The target is a nucleotide pyrophosphohydrolase from Lactobacillaceae.

Target sequence: MDNEIIKKLIEFRDEREWSKYHTLKNLAISVNLEASEILEFFQWKDDLENDEKEQISEEIADTLIYLLYMCEKLDVNPNEIILNKIMKNKQRKWEKLENDERCNN

Starting antibody Fv, numbered sequentially along each chain: VH: QVQLQQSGPELVRPGASVKMSCKASGYTFTVAAMHWVKQRPGQALEWIGMILLQVPFSTLNQKFRGKATLNVDKSSNTAYMQLSSLTSEDSAVYYCARFSLKSAYWGQGTTLTVSS VL: DIQMTQSPASLSASVGETVTITCRASENIYSDLTWYQQKQGKSPQLLVYNADNLAEGVPSRFSGSGSGTQFSLKINSLQPEDFGGYFCQHDHNFRYTFGGGTKLEVK

Backbone model:
Amino acid sequence: MDNEIIKKLIEFRDEREWSKYHTLKNLAISVNLEASEILEFFQWKDDLENDEKEQISEEIADTLIYLLYMCEKLDVNPNEIILNKIMKNKQRKWEKLENDERCNN
Amino acid sequence: QVQLQQSGPELVRPGASVKMSCKASGYTFTVAAMHWVKQRPGQALEWIGMILLQVPFSTLNQKFRGKATLNVDKSSNTAYMQLSSLTSEDSAVYYCARFSLKSAYWGQGTTLTVSS
Amino acid sequence: DIQMTQSPASLSASVGETVTITCRASENIYSDLTWYQQKQGKSPQLLVYNADNLAEGVPSRFSGSGSGTQFSLKINSLQPEDFGGYFCQHDHNFRYTFGGGTKLEVK
Repeated sequence: MDNEIIKKLIEFRDEREWSKYHTLKNLAISVNLEASEILEFFQWKDDLENDEKEQISEEIADTLIYLLYMCEKLDVNPNEIILNKIMKNKQRKWEKLENDERCNN
Repeated sequence: QVQLQQSGPELVRPGASVKMSCKASGYTFTVAAMHWVKQRPGQALEWIGMILLQVPFSTLNQKFRGKATLNVDKSSNTAYMQLSSLTSEDSAVYYCARFSLKSAYWGQGTTLTVSS
Repeated sequence: DIQMTQSPASLSASVGETVTITCRASENIYSDLTWYQQKQGKSPQLLVYNADNLAEGVPSRFSGSGSGTQFSLKINSLQPEDFGGYFCQHDHNFRYTFGGGTKLEVK
């Protein structure tokens, strides 16, 4: 995640004096609400229609924006927490593969 | 709050190895990377590398490959750096640091003196 | 790797003066630049993040500016406690690069 994007999000929030509304609880609610709008594209169908790619991409962006505001609120770097989680997941997979190879111990 | 407590000063001979520690306390230890930085007297800061605190993943500045080895002990919330094949060029203050979006936390530094 | 060229290397000024320190990146780093103060024998202290955001507790006489490859730290109306070392920092892909530093001395 580029720090320039986070900088623009902070500037946008501050220009509108929205920082007082960005409690962690309100941001988490907003993430959930935006994610639900992604689900609406599949409420009655399994596949996107040809002209929906741009629309769903806008809802994905809204969801990401609120997640990034949560990162700012928590003072965490989104790239760092993602890297940490990826490596943690890889470690669990490697441990599982090693245990499967030795499970008849 | 986040605090980084480093091990005490080291006086060692050329050719030896040294291991220094950085103990982290506070909320963000488990999700943060620990960075290591070198500063020779009167000179600029130089990034050595970083290590993740929950899993054994690290990356080094190429200049320090073969010189520095980074490790972590998750159970004690402590990061370690070992420097090998010491020369006088390794005499410096070594910092551990944690960088977040709006904050930076630095240890007090560990002074390493390499002398014959 | 990206190189950070900081200038001047040293600067003499009097209390009450306004000074500017610059950092130049070897390639576009957008706004991903951090400024630190370091007193002799002490750990660095954060002044500015993301080029122009003042860190918590930093006096408003400090300001950062710039984007792309040119960045500045400005100190208005110098106070006695402002003398010391200053340096910039850039990070990309979990790698960190520091500027060469500026020593700000009382005239």

All structures and outcomes here come from computed predictions, and no affinity has been measured.

The first mutant, heavy-chain L52F/light-chain Y30H, ranks better than the starting design and becomes the running best. In CDR-H2, L52 lies against target L83 and M87, whereas phenylalanine covers E80, L83 and N84. In CDR-L1, histidine meets target E4 as tyrosine did, although light-chain S31 loses its backbone hydrogen bond to E4. The broad phenyl ring may suit the helix surface, but the two mutations share the credit.

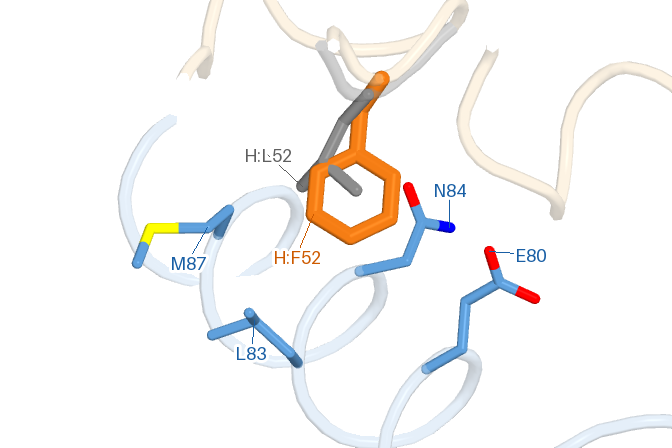
Heavy-chain L52F beside target E80, L83, N84 and M87, with the old side chain gray, the new one orange and target residues blue. Throughout, dashed lines are the polar contacts of just the one model drawn; the discussion ignores those that don't recur across predictions.

Heavy-chain F57Q/S103I is far less likely to bind, by the model, and is discarded. In the running best, F57 rests on target M87 and S103 donates or accepts a hydrogen bond at target D75. Glutamine is a polar substitute for a nonpolar ring, and isoleucine has no hydroxyl. The mutant cannot be placed reliably on the target, so its contacts are unknown.

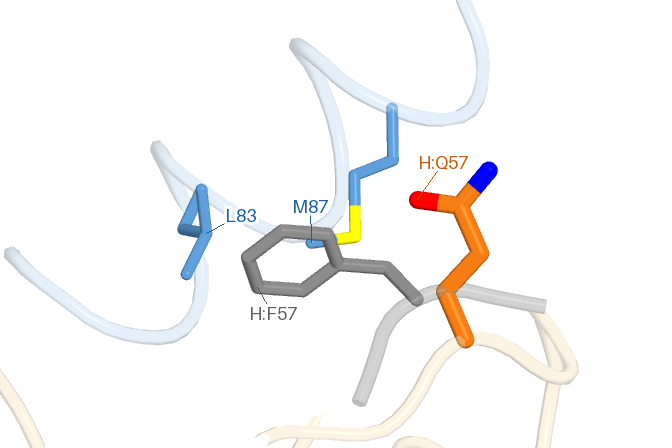
Heavy-chain F57Q with target L83 and M87.

With heavy-chain V55A, predicted affinity decreases, and valine stays. Alanine still touches target M87 and K88, though with two fewer methyl groups it presumably covers them less well. Heavy-chain K102 also loses its hydrogen bond to the backbone of target E72, a distant change with no evident cause.

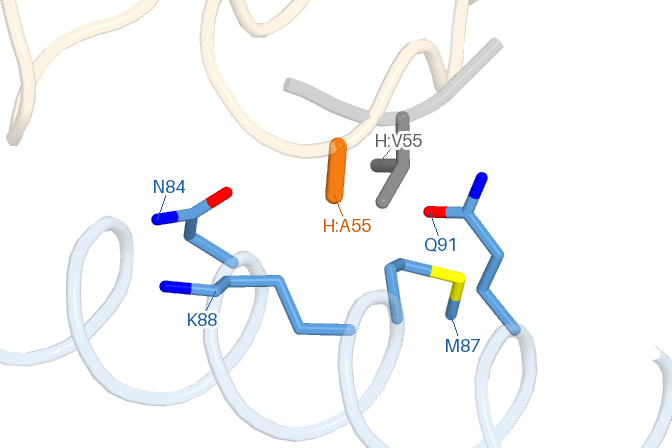
Heavy-chain V55A with target N84, M87, K88 and Q91.

Heavy-chain A32L/S100A is superior by the score and becomes the running best. A32, in CDR-H1, only grazes target E80, while the longer leucine settles against both E80 and I81. A100 keeps the serine's contact with target D75, and neighboring L101 gains contact with D75 while leaving N77 and P78. Added nonpolar contact at position 32 is a plausible explanation, though neither mutation is tested alone.

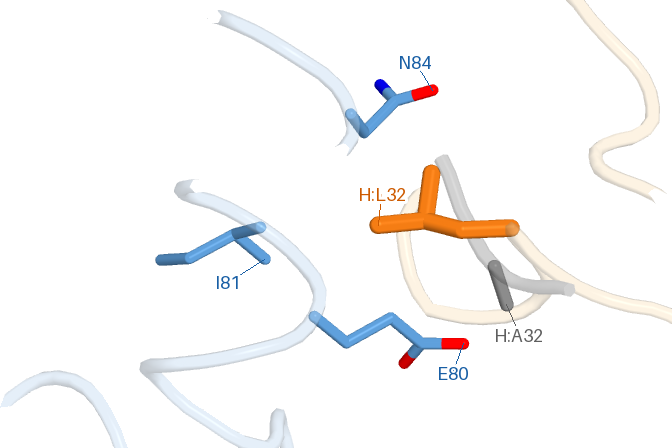
Heavy-chain A32L with target E80, I81 and N84.

Heavy-chain S103D/light-chain F94D ranks far worse and is dropped. S103's hydrogen bond to target D75 gives way to a close approach between two negative charges. In CDR-L3, F94 spreads over target N79, E80 and L83, but aspartate only brushes N79. New hydrogen bonds elsewhere, to target N3, E80 and N84, apparently cannot offset the repulsion and lost packing.

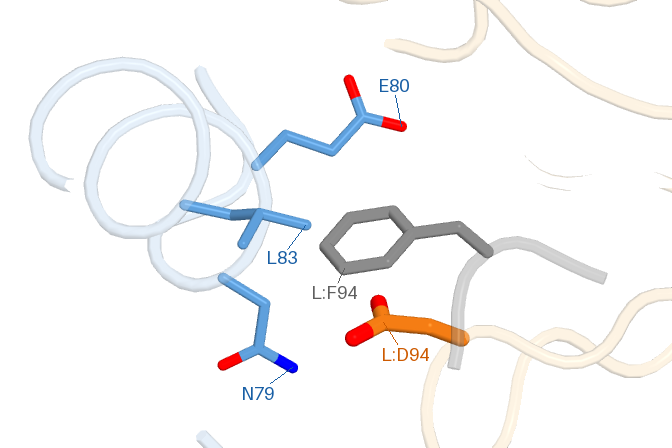
Light-chain F94D with target N79, E80 and L83.

Heavy-chain F52S/K102H is predicted to be very harmful, so the running best stands. Serine makes no lasting contact where F52 covers target E80, L83 and N84, and heavy-chain F57 slips off M87. Histidine keeps hydrogen bonds to target E72 and D75 but, being mostly uncharged, lacks the lysine's salt bridge to E72. Either loss could contribute.

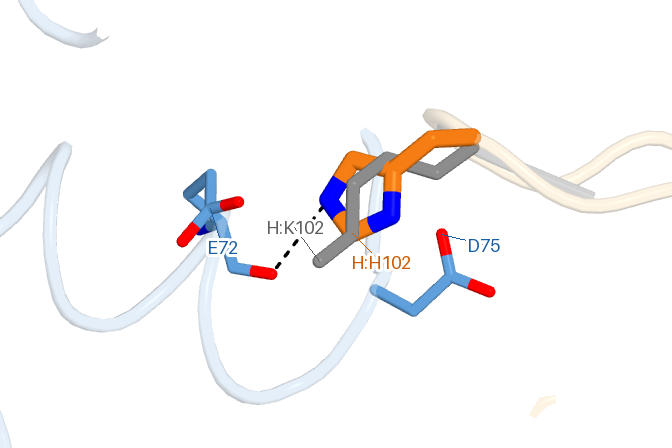
Heavy-chain K102H with target E72 and D75.

The CDR-H3 mutant heavy-chain F99D/L101I is inferior by the score and is set aside. Position 99 has only marginal contact with target E80 in either form, but aspartate brings a negative charge near it. Isoleucine retains the leucine's packing on target I6, E72 and V76, and trades D75 for C71. Heavy-chain A33 loses its backbone hydrogen bond to E80 and F57 leaves M87, suggesting that the new charge or the altered branching disturbs the wider fit.

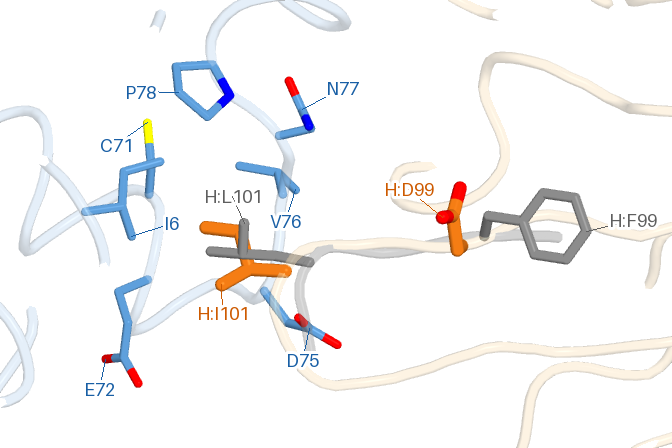
Heavy-chain L101I and F99D, with target I6, C71, E72, D75, V76, N77 and P78.

For heavy-chain F52Y, predicted affinity decreases sharply, and phenylalanine is retained. Tyrosine still lies against target E80 and N84, but both it and heavy-chain F57 lose contact with L83. The added hydroxyl forms no hydrogen bond to the target and may push the ring off this nonpolar patch. Even a conservative substitution can be costly in a close-fitting site.

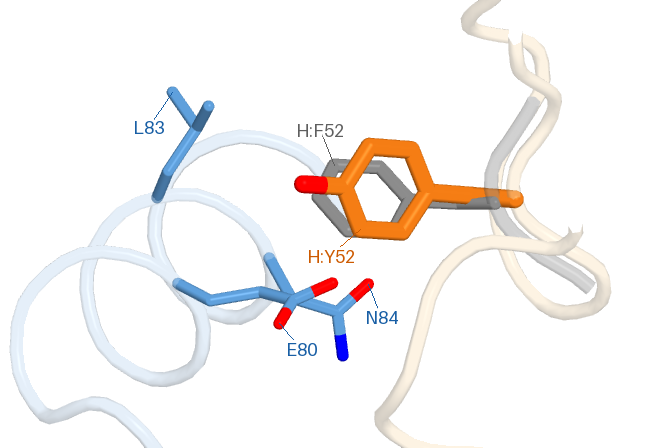
Heavy-chain F52Y with target E80, L83 and N84.

Heavy-chain L101A/S103G ranks much worse and is not kept. L101 normally nestles among target I6, E72, D75 and V76, and S103 hydrogen-bonds to D75. The mutations remove most of the leucine side chain and the serine hydroxyl, and glycine may loosen the loop. No dependable binding arrangement emerges, so these explanations rest on the old contacts alone.

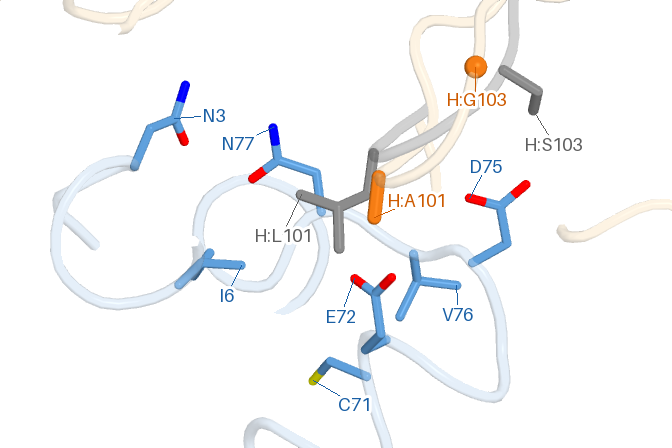
Heavy-chain L101A and S103G, with target I6, C71, E72, D75 and V76.

Heavy-chain K102N/light-chain N50Q is less likely to bind, by the model, and the running best is unchanged. Asparagine hydrogen-bonds to target E72 but gives up the lysine's salt bridge and its packing on E72 and D75. In CDR-L2, N50 scarcely reaches target N3 and K7; Q50 gains a backbone hydrogen bond to K7, while light-chain D32 loses its hold on N3. As with K102H, removing the positive charge beside two acidic residues is a likely cost.

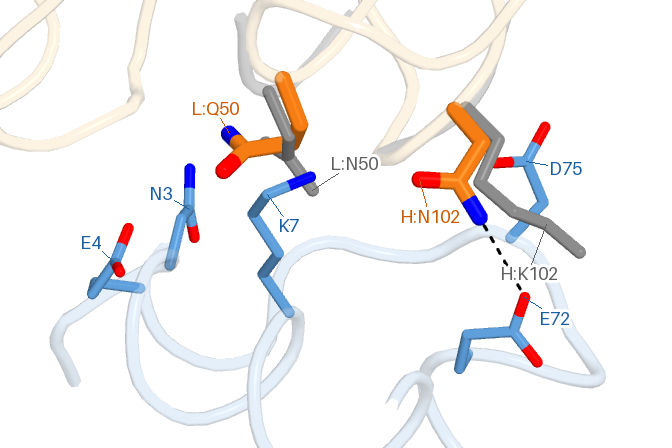
Heavy-chain K102N and light-chain N50Q, with target N3, K7, E72 and D75.

Heavy-chain V55Q/P56Q is predicted to be harmful and is rejected. Q55 exchanges the valine's packing on target M87 and K88 for a hydrogen bond to N84. Q56 finds no stable partner, whereas proline rests on target Q91. The new polar contact seems a poor trade for the packing, and losing proline may also make CDR-H2 less rigid.

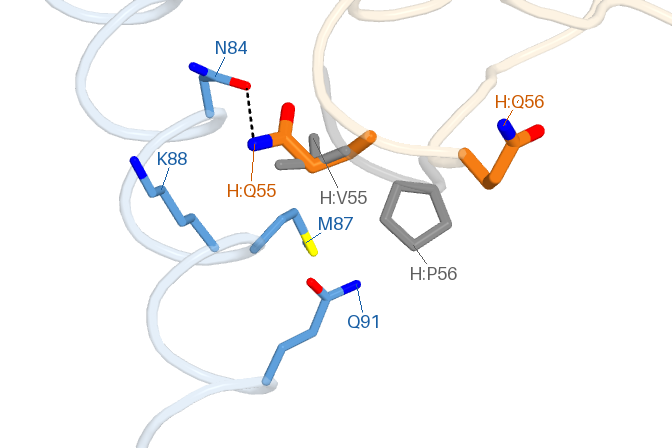
Heavy-chain V55Q and P56Q, with target N84, M87, K88 and Q91.

Heavy-chain R98L/light-chain F94E ranks worse, and neither mutation is carried forward. R98 forms a salt bridge with target E80 that leucine cannot replace. E94 loses the ring's contacts with target N79, E80 and L83. Neither new side chain engages the target consistently, and removing a positive charge while adding a negative one probably suits the region around E80 poorly.

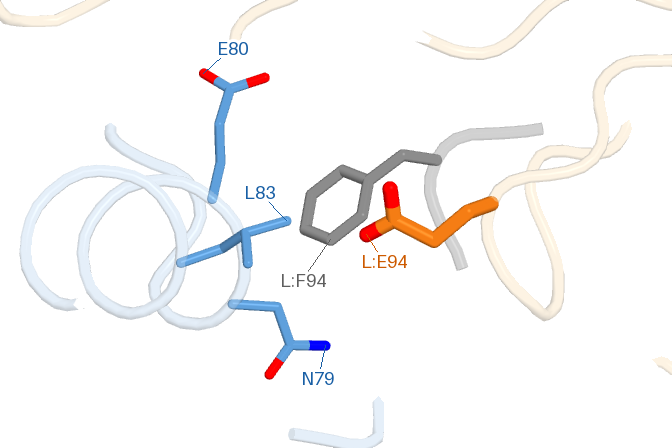
Light-chain F94E with target N79, E80 and L83.

Predicted affinity decreases with light-chain D32S/D52Q, which is also left behind. Serine preserves the aspartate's hydrogen bond and packing at target N3. D52 forms a salt bridge with target K7 but lies near the like-charged E11, and glutamine instead hydrogen-bonds to both. Relieving that repulsion may not repay the lost salt bridge, although heavy-chain L32 also loses contact with target E80.

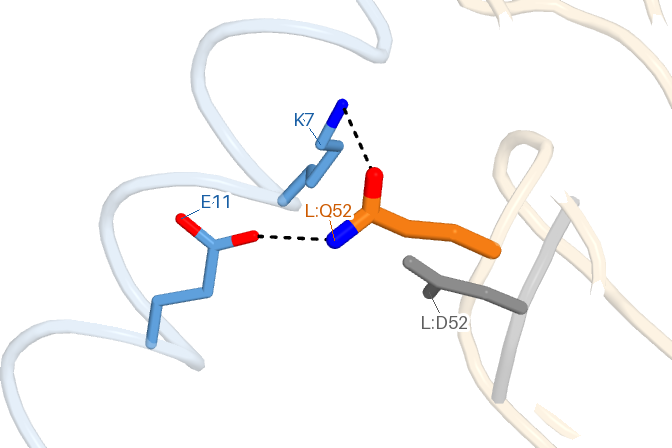
Light-chain D52Q with target K7 and E11.

Heavy-chain L32N/light-chain D52N is inferior by the score, so both original residues stay. N32 merely skims target D75, V76 and E80, where leucine sits firmly on E80 and I81. N52 reduces the salt bridge with target K7 to a hydrogen bond. The result fits a preference for nonpolar bulk at the first position and negative charge at the second, without separating them.

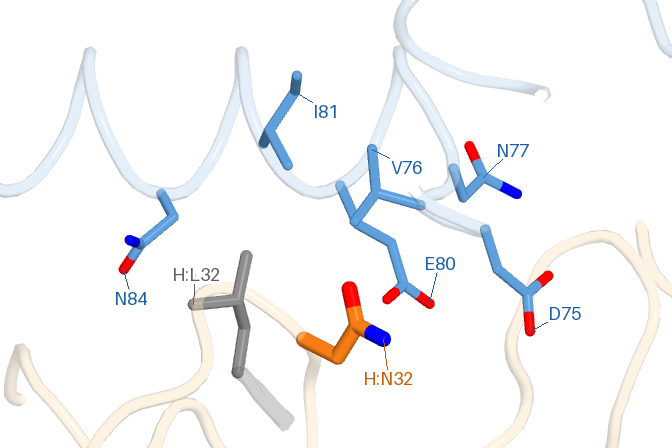
Heavy-chain L32N with target D75, V76, E80 and I81.

Light-chain N50W ranks better and becomes the running best. Where asparagine hardly meets target N3 and K7, tryptophan lies across N3, I6, K7 and I10, with a backbone hydrogen bond to K7. Its large ring probably fills unused space over the isoleucines and the lysine's hydrocarbon stem. Heavy-chain L101 gains a backbone-to-backbone hydrogen bond with target D75, while K102 loses some contacts but keeps its salt bridge to E72.

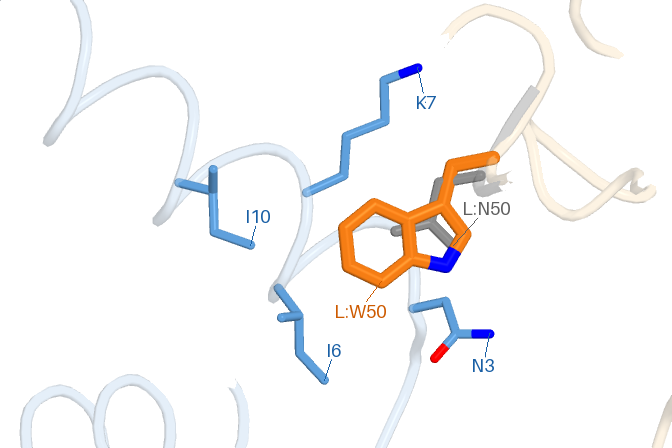
Light-chain N50W with target N3, I6, K7 and I10.

The best design overall carries heavy-chain A32L/L52F/S100A and light-chain Y30H/N50W. It ranks far better than the starting design, and its interface is predicted with confidence.

Final sequence: VH: QVQLQQSGPELVRPGASVKMSCKASGYTFTVLAMHWVKQRPGQALEWIGMIFLQVPFSTLNQKFRGKATLNVDKSSNTAYMQLSSLTSEDSAVYYCARFALKSAYWGQGTTLTVSS VL: DIQMTQSPASLSASVGETVTITCRASENIHSDLTWYQQKQGKSPQLLVYWADNLAEGVPSRFSGSGSGTQFSLKINSLQPEDFGGYFCQHDHNFRYTFGGGTKLEVK

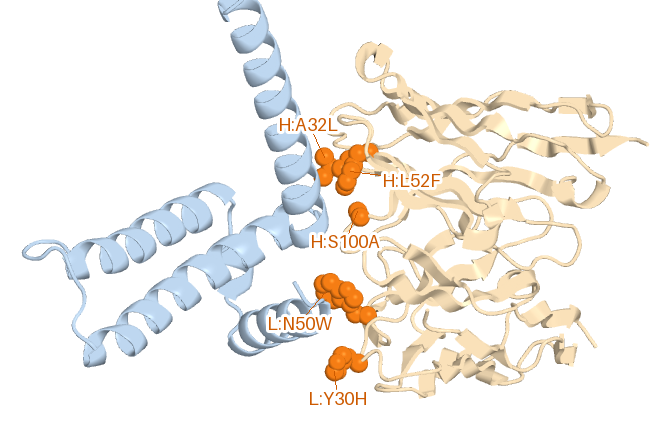
The final complex, with the target pale blue, the binder pale orange and side chains that differ from the start as orange spheres.

Against this target, the predictions favor well-fitted nonpolar side chains on the helices, supported by complementary charges. Along the target helix from E80 to K88, they favor leucine at heavy-chain 32, valine at heavy-chain 55, and phenylalanine at heavy-chain 52 and 57 and light-chain 94. The target's N-terminal helix takes a large aromatic at light-chain 50. Around target E72, D75 and V76, the preferred arrangement is heavy-chain L101 for packing and S103 for a hydrogen bond. The favored salt bridges join heavy-chain R98 to target E80, heavy-chain K102 to target E72, and light-chain D52 to target K7.

The predictions disfavor acidic residues near target D75 or E80, neutral replacements for the salt-bridging residues, and small or polar substitutes for the packing residues, even a tyrosine at heavy-chain 52. The evidence is most direct for heavy-chain F52 and V55 and light-chain W50, each tested by a single mutation; the other preferences are inferred from paired mutations and modelled contacts.